Substitutions in a minibinder against a bacterial ABM domain-containing protein

An arginine on one strand of this bacterial ABM domain-containing protein meets an aspartate of the starting binder, an 81-residue helical protein. Structures and outcomes here are all computed, with each effect reflecting how a modelled interface is rated and none measured.

Target: MAYVLAVNWTAKEGHEAEIHEILRILGDASRQEPGVITYTTHVDPDNPREFFIYEKYHDVGGLEAHQETAHFKQYVLEKAIPLLKARVRRTFVDF

Starting binder: NKEKLRKKFESVVKSFLKEGKKDPKSLKRLGKRAFEFLNESDDEDLQMAADKLMAAIVKVEKDPESFSEMLEQMLKILANS

Computed backbone of the complex, before any changes:
């Protein structure tokens, strides 16, 4: 059963361009993971600090593997978290 | 079961602050617990605390005192939510 995350990132003011680039790199790397079915990044056209990521994994093991990758640690934990005002996640499963 | 998960997170953080020691094995266990909270909770404050905790684990090798201060700030966020 596929494991789905809906993730909203809000960049701190003045950091939206750096967050956009982080998400581009993170998305490219994440789509190459065998446990990832879908990883798409979006920006709100009217609110450039607001980003949405749709993440779909084969199962919860795919999500766990994603969180152990070097690119997750580097681009989410080291680079993005200090530049984000908020990162909010909701979890779903396919039916 | 958000309250149960929140209390477990608080307990883990408080135990770490009480022990006052940060070694790689303890940090890895703390990181794994933080990922559990992140993946099981829709509470925004707990997710933010978990994000900050995980980020701090990556940096702790160079600045252990900063890690303790950051954990104390996370406990304040949880207490106010």
């Amino acid at each position: 059963m596929a494991y789905v995350l809906a993730v909203n990132w809000t960049a701190k003011e003045g950091h939206e361009a750096e967050i956009h680039e982080i998400l581009r790199i993170l998305g490219d790397a994440s789509r190459q993971e065998p446990g990832v079915i879908t990883y798409t990044t979006h920006v709100d056209p009217d609110n450039p600090r607001e980003f949405f990521i749709y993440e779909k994994y084969h199962d919860v093991g795919g999500l766990e593997a994603h969180q152990e990758t070097a690119h997750f640690k580097q681009y989410v934990l080291e680079k993005a978290i200090p530049l984000l005002k908020a990162r909010v996640r909701r979890t779903f499963v396919d039916f | 079961n958000k309250e149960k998960l929140r209390k477990k997170f608080e307990s883990v953080v408080k135990s770490f602050l009480k022990e006052g020691k940060k070694d790689p094995k303890s940090l890895k266990r703390l990181g794994k617990r933080a990922f559990e909270f992140l993946n099981e909770s829709d509470d925004e404050d707990l997710q933010m605390a978990a994000d900050k905790l995980m980020a701090a684990i990556v940096k702790v090798e160079k600045d252990p005192e900063s890690f303790s201060e950051m954990l104390e700030q996370m406990l304040k966020i949880l207490a106010n939510s």

That arginine is target R87, and binder D51 forms salt bridges with it and with target R89. Also on binder helix 3, E44 touches target V88, Q47 hydrogen-bonds to the target backbone at R89, and M54, A55 and V58 lie against target L77. F35, on helix 2, meets target Q67. Every substitution is in the binder, and each design is compared with its parent, the best design so far.

With F35Y, L38Y and A55P, the design ranks worse. It cannot be placed reliably on the target, so its contacts are unknown. Proline at 55 may distort helix 3 where it meets target L77, though the tyrosines on helix 2 could contribute.

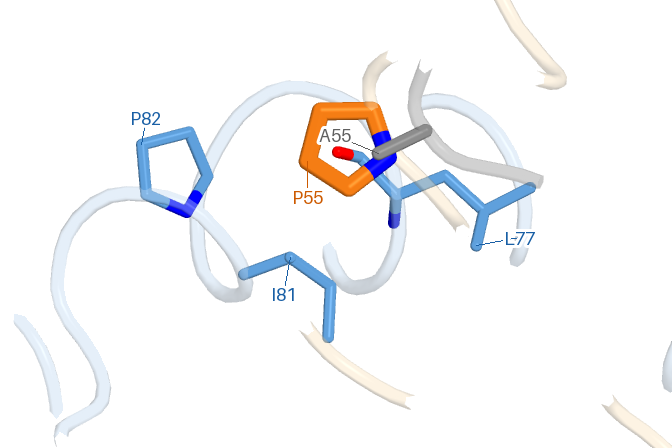
A55P laid onto the parent's pose near target L77, I81 and P82, with the old side chain gray, the new one orange and target residues blue. Each close-up shows one of several predicted models, with close polar atoms joined by dashes; the description keeps to bonds found in a majority of the models.

K59M is predicted to strengthen binding. This helix 3 lysine has no stable target contact, whereas methionine rests against target E78, probably using the nonpolar stem of the glutamate. The design becomes the parent.

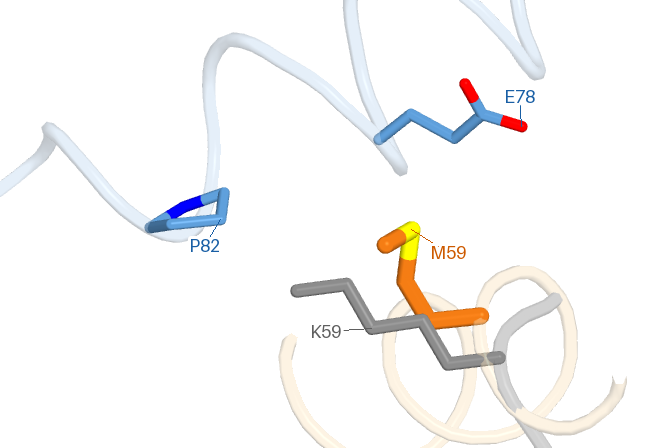
K59M with target E78 and P82.

E10N with F35I is predicted to be deleterious. Position 10, on helix 1, makes no lasting contact either way. F35 lies against target Q67 and F72, and isoleucine loses both, while E44 gains target A86 and Q47 another backbone hydrogen bond. Neither substitution is isolated.

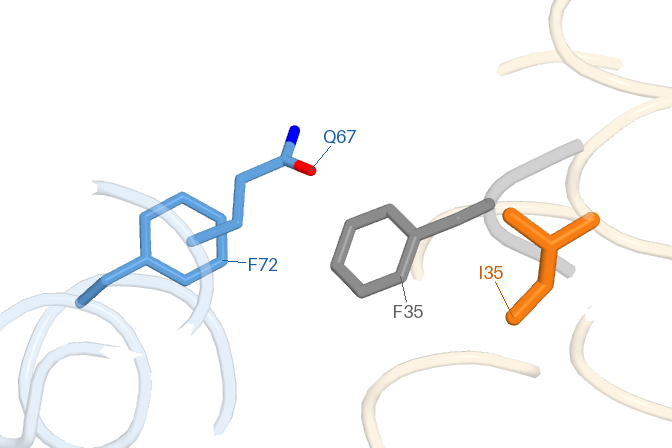
F35I with target Q67 and F72.

Predicted affinity falls steeply with L38W, E44L and Q47Y, and the binder's placement becomes uncertain. In the parent, L38 touches target R89, E44 touches target V88, and Q47 hydrogen-bonds to the strand's backbone. Two large aromatics may crowd this strand, and tyrosine is unlikely to reproduce the glutamine's bond.

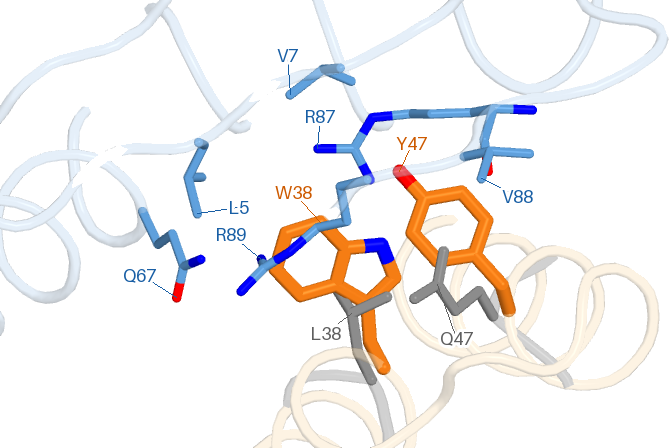
Q47Y and L38W laid onto the parent's pose near target Q67, R87, V88 and R89.

The design carrying G31R, M48F and M54A is predicted to bind more tightly. On helix 2, R31 adds a salt bridge to target E68 where glycine had no contact, although it nears the like charge of target K73. M48 reaches only target A86, while the broad ring of F48 covers target L84, K85, A86 and R87. A54 still touches target L77. The ring and the salt bridge are both plausible contributors, and all three substitutions carry forward.

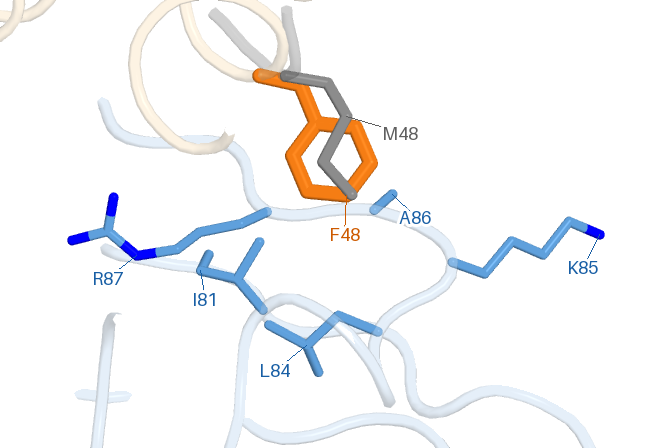
M48F with target I81, L84, K85, A86 and R87.

L38N with F48Y ranks far worse. N38 trades leucine's nonpolar contact with target R89 for a hydrogen bond, and N39 gains one to target Q67. Y48, however, only grazes target K85, giving up the patch that phenylalanine covers. Its hydroxyl may fit poorly there.

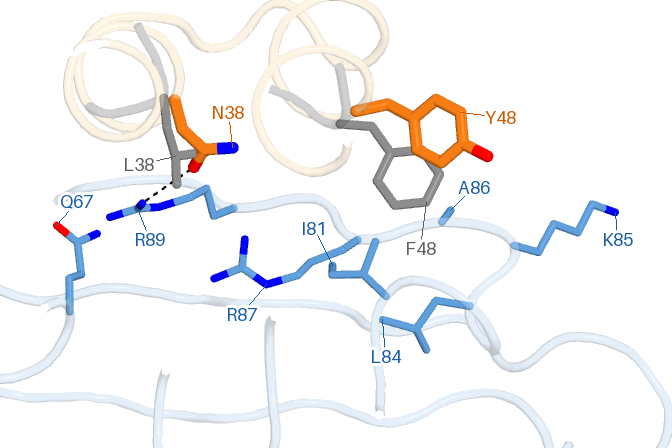
F48Y and L38N with target Q67, L84, K85, A86, R87 and R89.

Together, K32L, D51N and A55E are predicted to weaken binding greatly, leaving no dependable pose. K32 only brushes target E68, so the helix 3 changes are likelier causes. Asparagine lacks the charge for the salt bridge to target R87, and glutamate puts a charge where alanine meets nonpolar target L77 and I81.

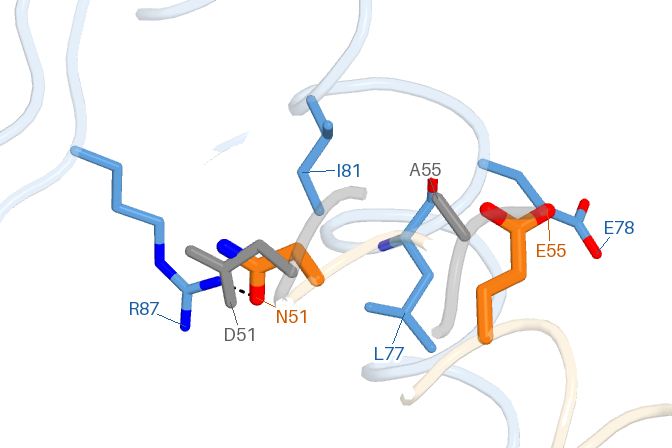
D51N and A55E with target L77, E78, I81 and R87.

F35V, Q47N and A55M bring a large fall in predicted affinity. V35 keeps target Q67 but loses F72. N47, a methylene shorter than glutamine, loses the backbone hydrogen bond to target R89. M55 adds target P82 to its contacts with L77 and I81, and N39 bonds to target Q67, but these gains evidently do not compensate.

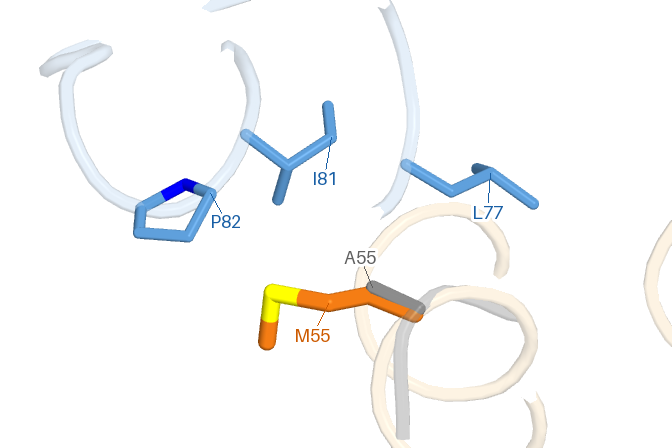
A55M with target L77, I81 and P82.

A55R with K62M is predicted to be strongly deleterious, and the pose is unresolved. Arginine brings bulk and charge to the alanine's spot beside target L77 and I81. Methionine at 62, further along helix 3, cannot keep the lysine's salt bridge to target E78. Either could explain the result.

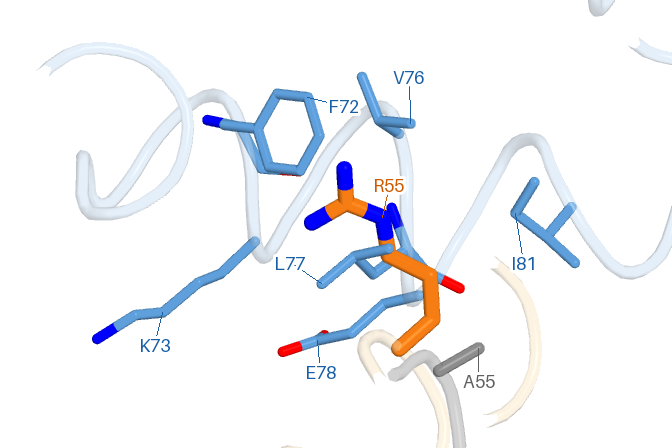
A55R laid onto the parent's pose near target F72, K73, L77, E78 and I81.

With K28R, E44I and F48Y, the binder is predicted to bind much more weakly. Position 28 still skims target E68, position 44 still touches target V88, and K52 gains target I81. Y48 again retains only a faint contact with target K85. The same loss in two designs points toward the tyrosine.

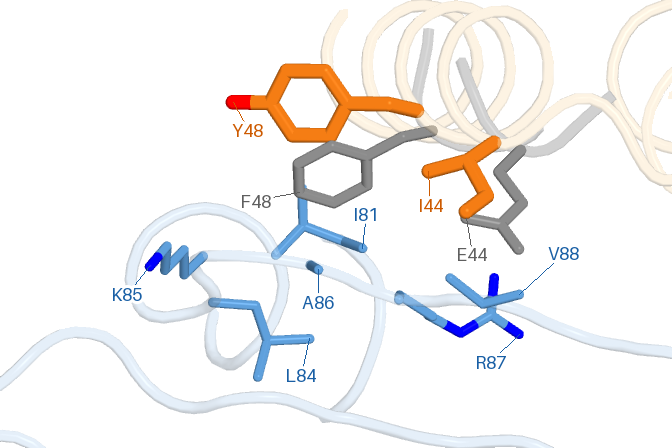
F48Y and E44I with target L84, K85, A86, R87 and V88.

L71A is predicted to be beneficial. Neither side chain at this helix 4 position contacts the target steadily. Elsewhere, L38 exchanges its packing against target R89 for a backbone hydrogen bond, and N39 bonds to target Q67, so the smaller residue may let the helices settle differently. This is the new parent.

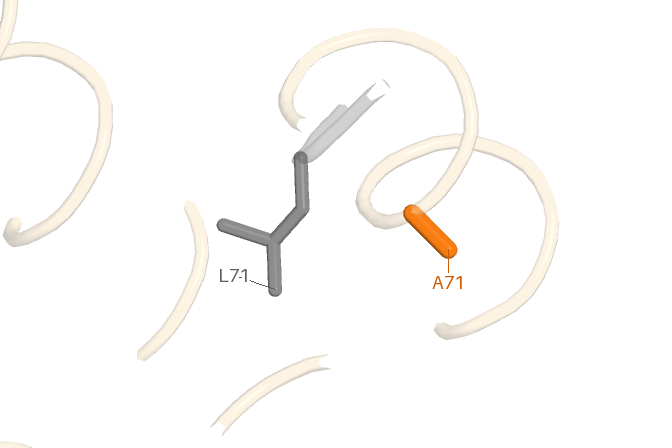
L71A, with no target residue near enough to draw.

M74I, also on helix 4, ranks worse. Neither residue engages the target, and the contacts offer no explanation.

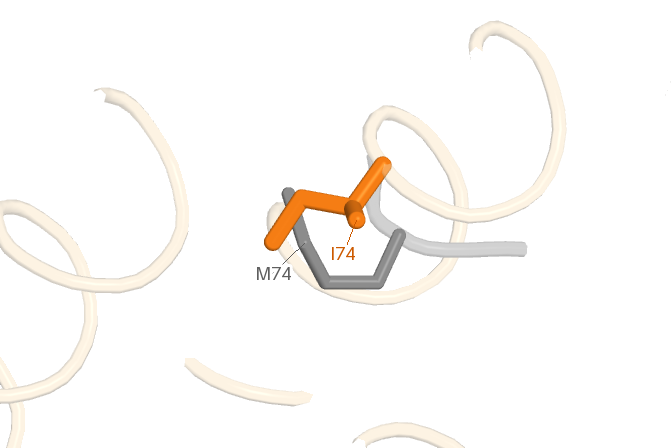
M74I, with the old binder laid onto the new pose and no target residue near enough to draw.

The combination of I57A, D63H and S81N is predicted to be neutral. Position 57 on helix 3 and the two loop positions have no consistent target contacts. F35 loses its contact with target L77 and N39 its bond to target Q67, with little apparent cost. The parent stays.

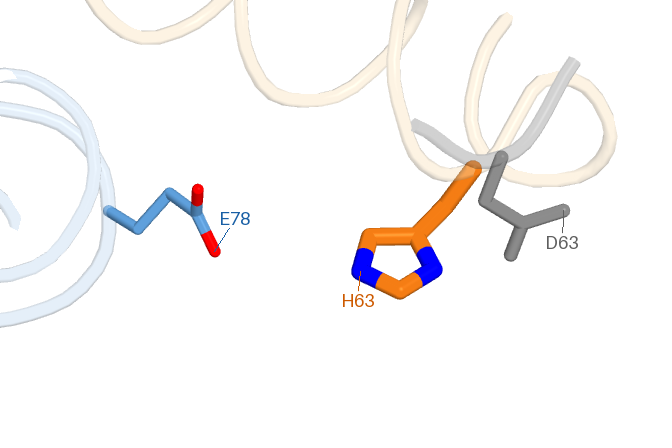
D63H with target E78.

F35N, E44R and K62S are predicted to weaken binding sharply, and no trustworthy pose emerges. They remove the ring lying against target Q67, E68 and L77, reverse a charge beside target V88 on an arginine-bearing strand, and give up the salt bridge to target E78. Their shares cannot be separated.

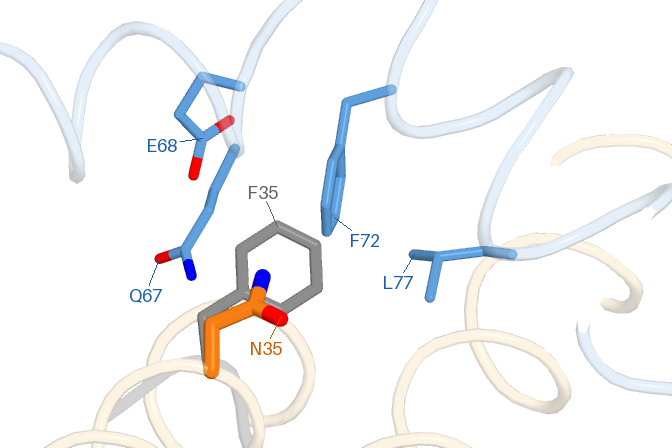
F35N laid onto the parent's pose near target Q67, E68, F72 and L77.

K62V with D63H ranks much worse. Valine makes only glancing contact with target E78 in place of the salt bridge, and L38 loses its backbone bond to target R89. H63 makes no stable contact and has already appeared in a neutral design, which suggests that losing the lysine is the main cost.

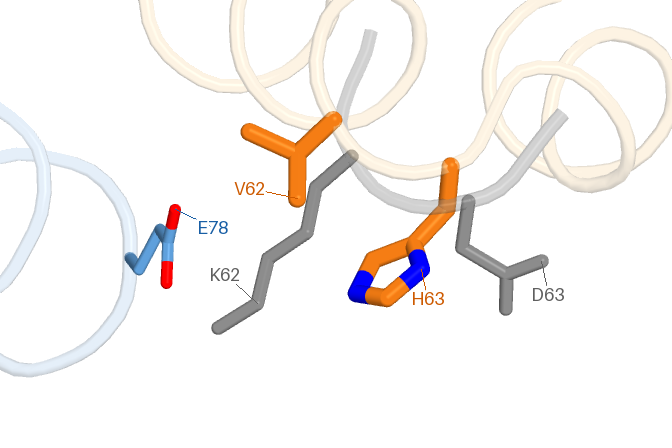
K62V and D63H with target E78.

Predicted affinity drops far with R31E and K62H. E31 turns a salt bridge with target E68 into a meeting of like charges, and K28 approaches the similarly charged target K73. Histidine, shorter than lysine and mostly neutral, scarcely reaches target E78. Both of the site's glutamates thus lose a salt bridge.

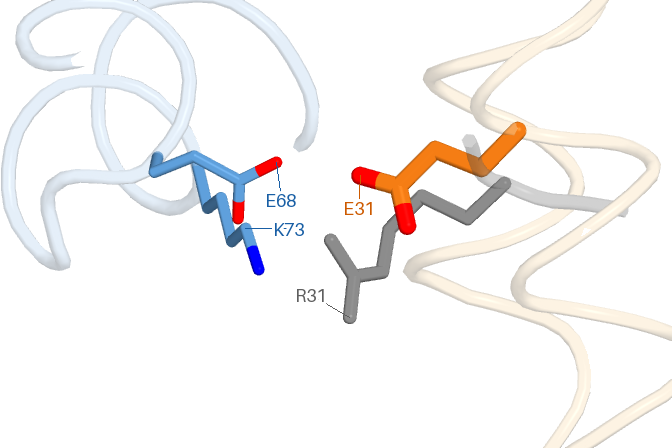
R31E with target E68 and K73.

K14E with F35I is predicted to bind more tightly than the parent. Position 14, on helix 1, has no steady contact, and I35 keeps target Q67 while releasing E68 and L77. R31 leaves its salt bridge with target E68 to lie against target K73, and K62 adds packing against target E78. M59 loses target E78, and L38 its backbone bond. These shifts do not clearly explain the gain, and since F35I also occurs in a design that ranks worse, its effect may depend on context. Both substitutions are kept.

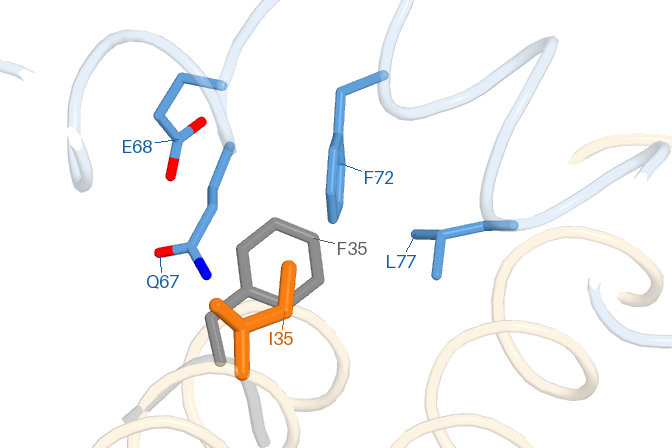
F35I with target Q67, E68, F72 and L77.

S15D, K62V and I77D are predicted to be highly deleterious, with no reliable placement. Valine again removes the charge that pairs with target E78. Binder S15 and I77 do not contact the target, but aspartates there could destabilize helices 1 and 4.

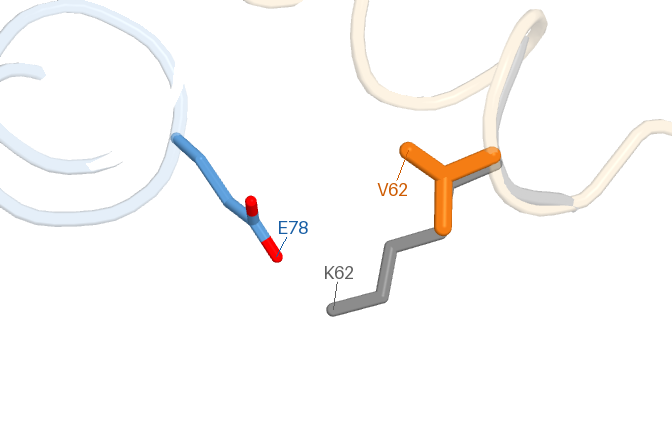
K62V laid onto the parent's pose near target E78.

E44P, D63H and S81N leave predicted affinity about unchanged. Proline keeps the contact with target V88, and both loop positions remain uninvolved, so the charge at 44 appears dispensable. The parent is retained.

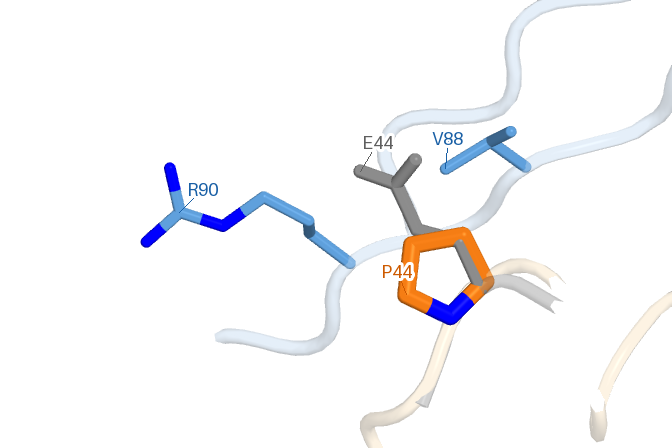
E44P with target V88 and R90.

The best design carries K14E, G31R, F35I, M48F, M54A, K59M and L71A. It ranks far better than the start, and its interface is predicted with confidence.

Final binder: NKEKLRKKFESVVESFLKEGKKDPKSLKRLRKRAIEFLNESDDEDLQFAADKLAAAIVMVEKDPESFSEMAEQMLKILANS

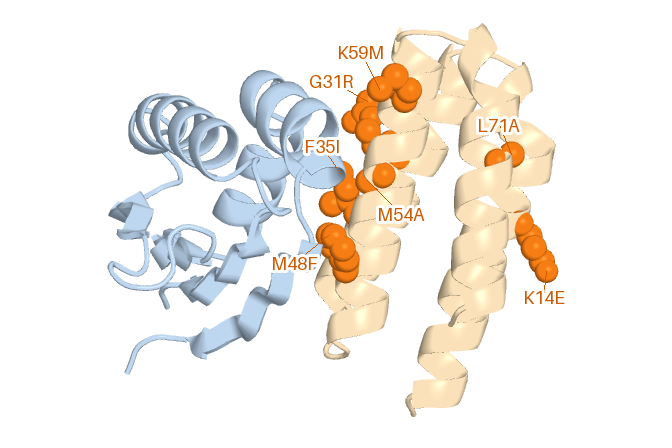
The whole final complex, with the target pale blue, the binder pale orange and side chains that differ from the start as orange spheres.

The predictions favor a binder whose helix 3 carries most of the interface, though most of the evidence comes from combined substitutions. Along the target's strand, they favor glutamine at 47 to reach the R89 backbone, phenylalanine at 48 to cover L84 through R87, and aspartate at 51 to pair with R87. Against target L77 and I81, they favor compact nonpolar side chains, here A54, A55 and V58. Lysine at 62, paired with target E78, is the most consistent preference, as every design replacing it ranks far worse. Binder E61 also pairs with target K73, but is never varied.

On helix 2, the favored design has R31 near target E68 and K73, a nonpolar residue at 35 against target Q67, L38 against target R89, and N39 hydrogen-bonding to both Q67 and R89. Methionine at 59 and alanine at 71 each improve the prediction alone. The predictions argue against tyrosine at 48, proline or larger side chains at 55, losing the charge at 51 or 62, shortening or enlarging Q47, an acid at 31, and isoleucine at 74.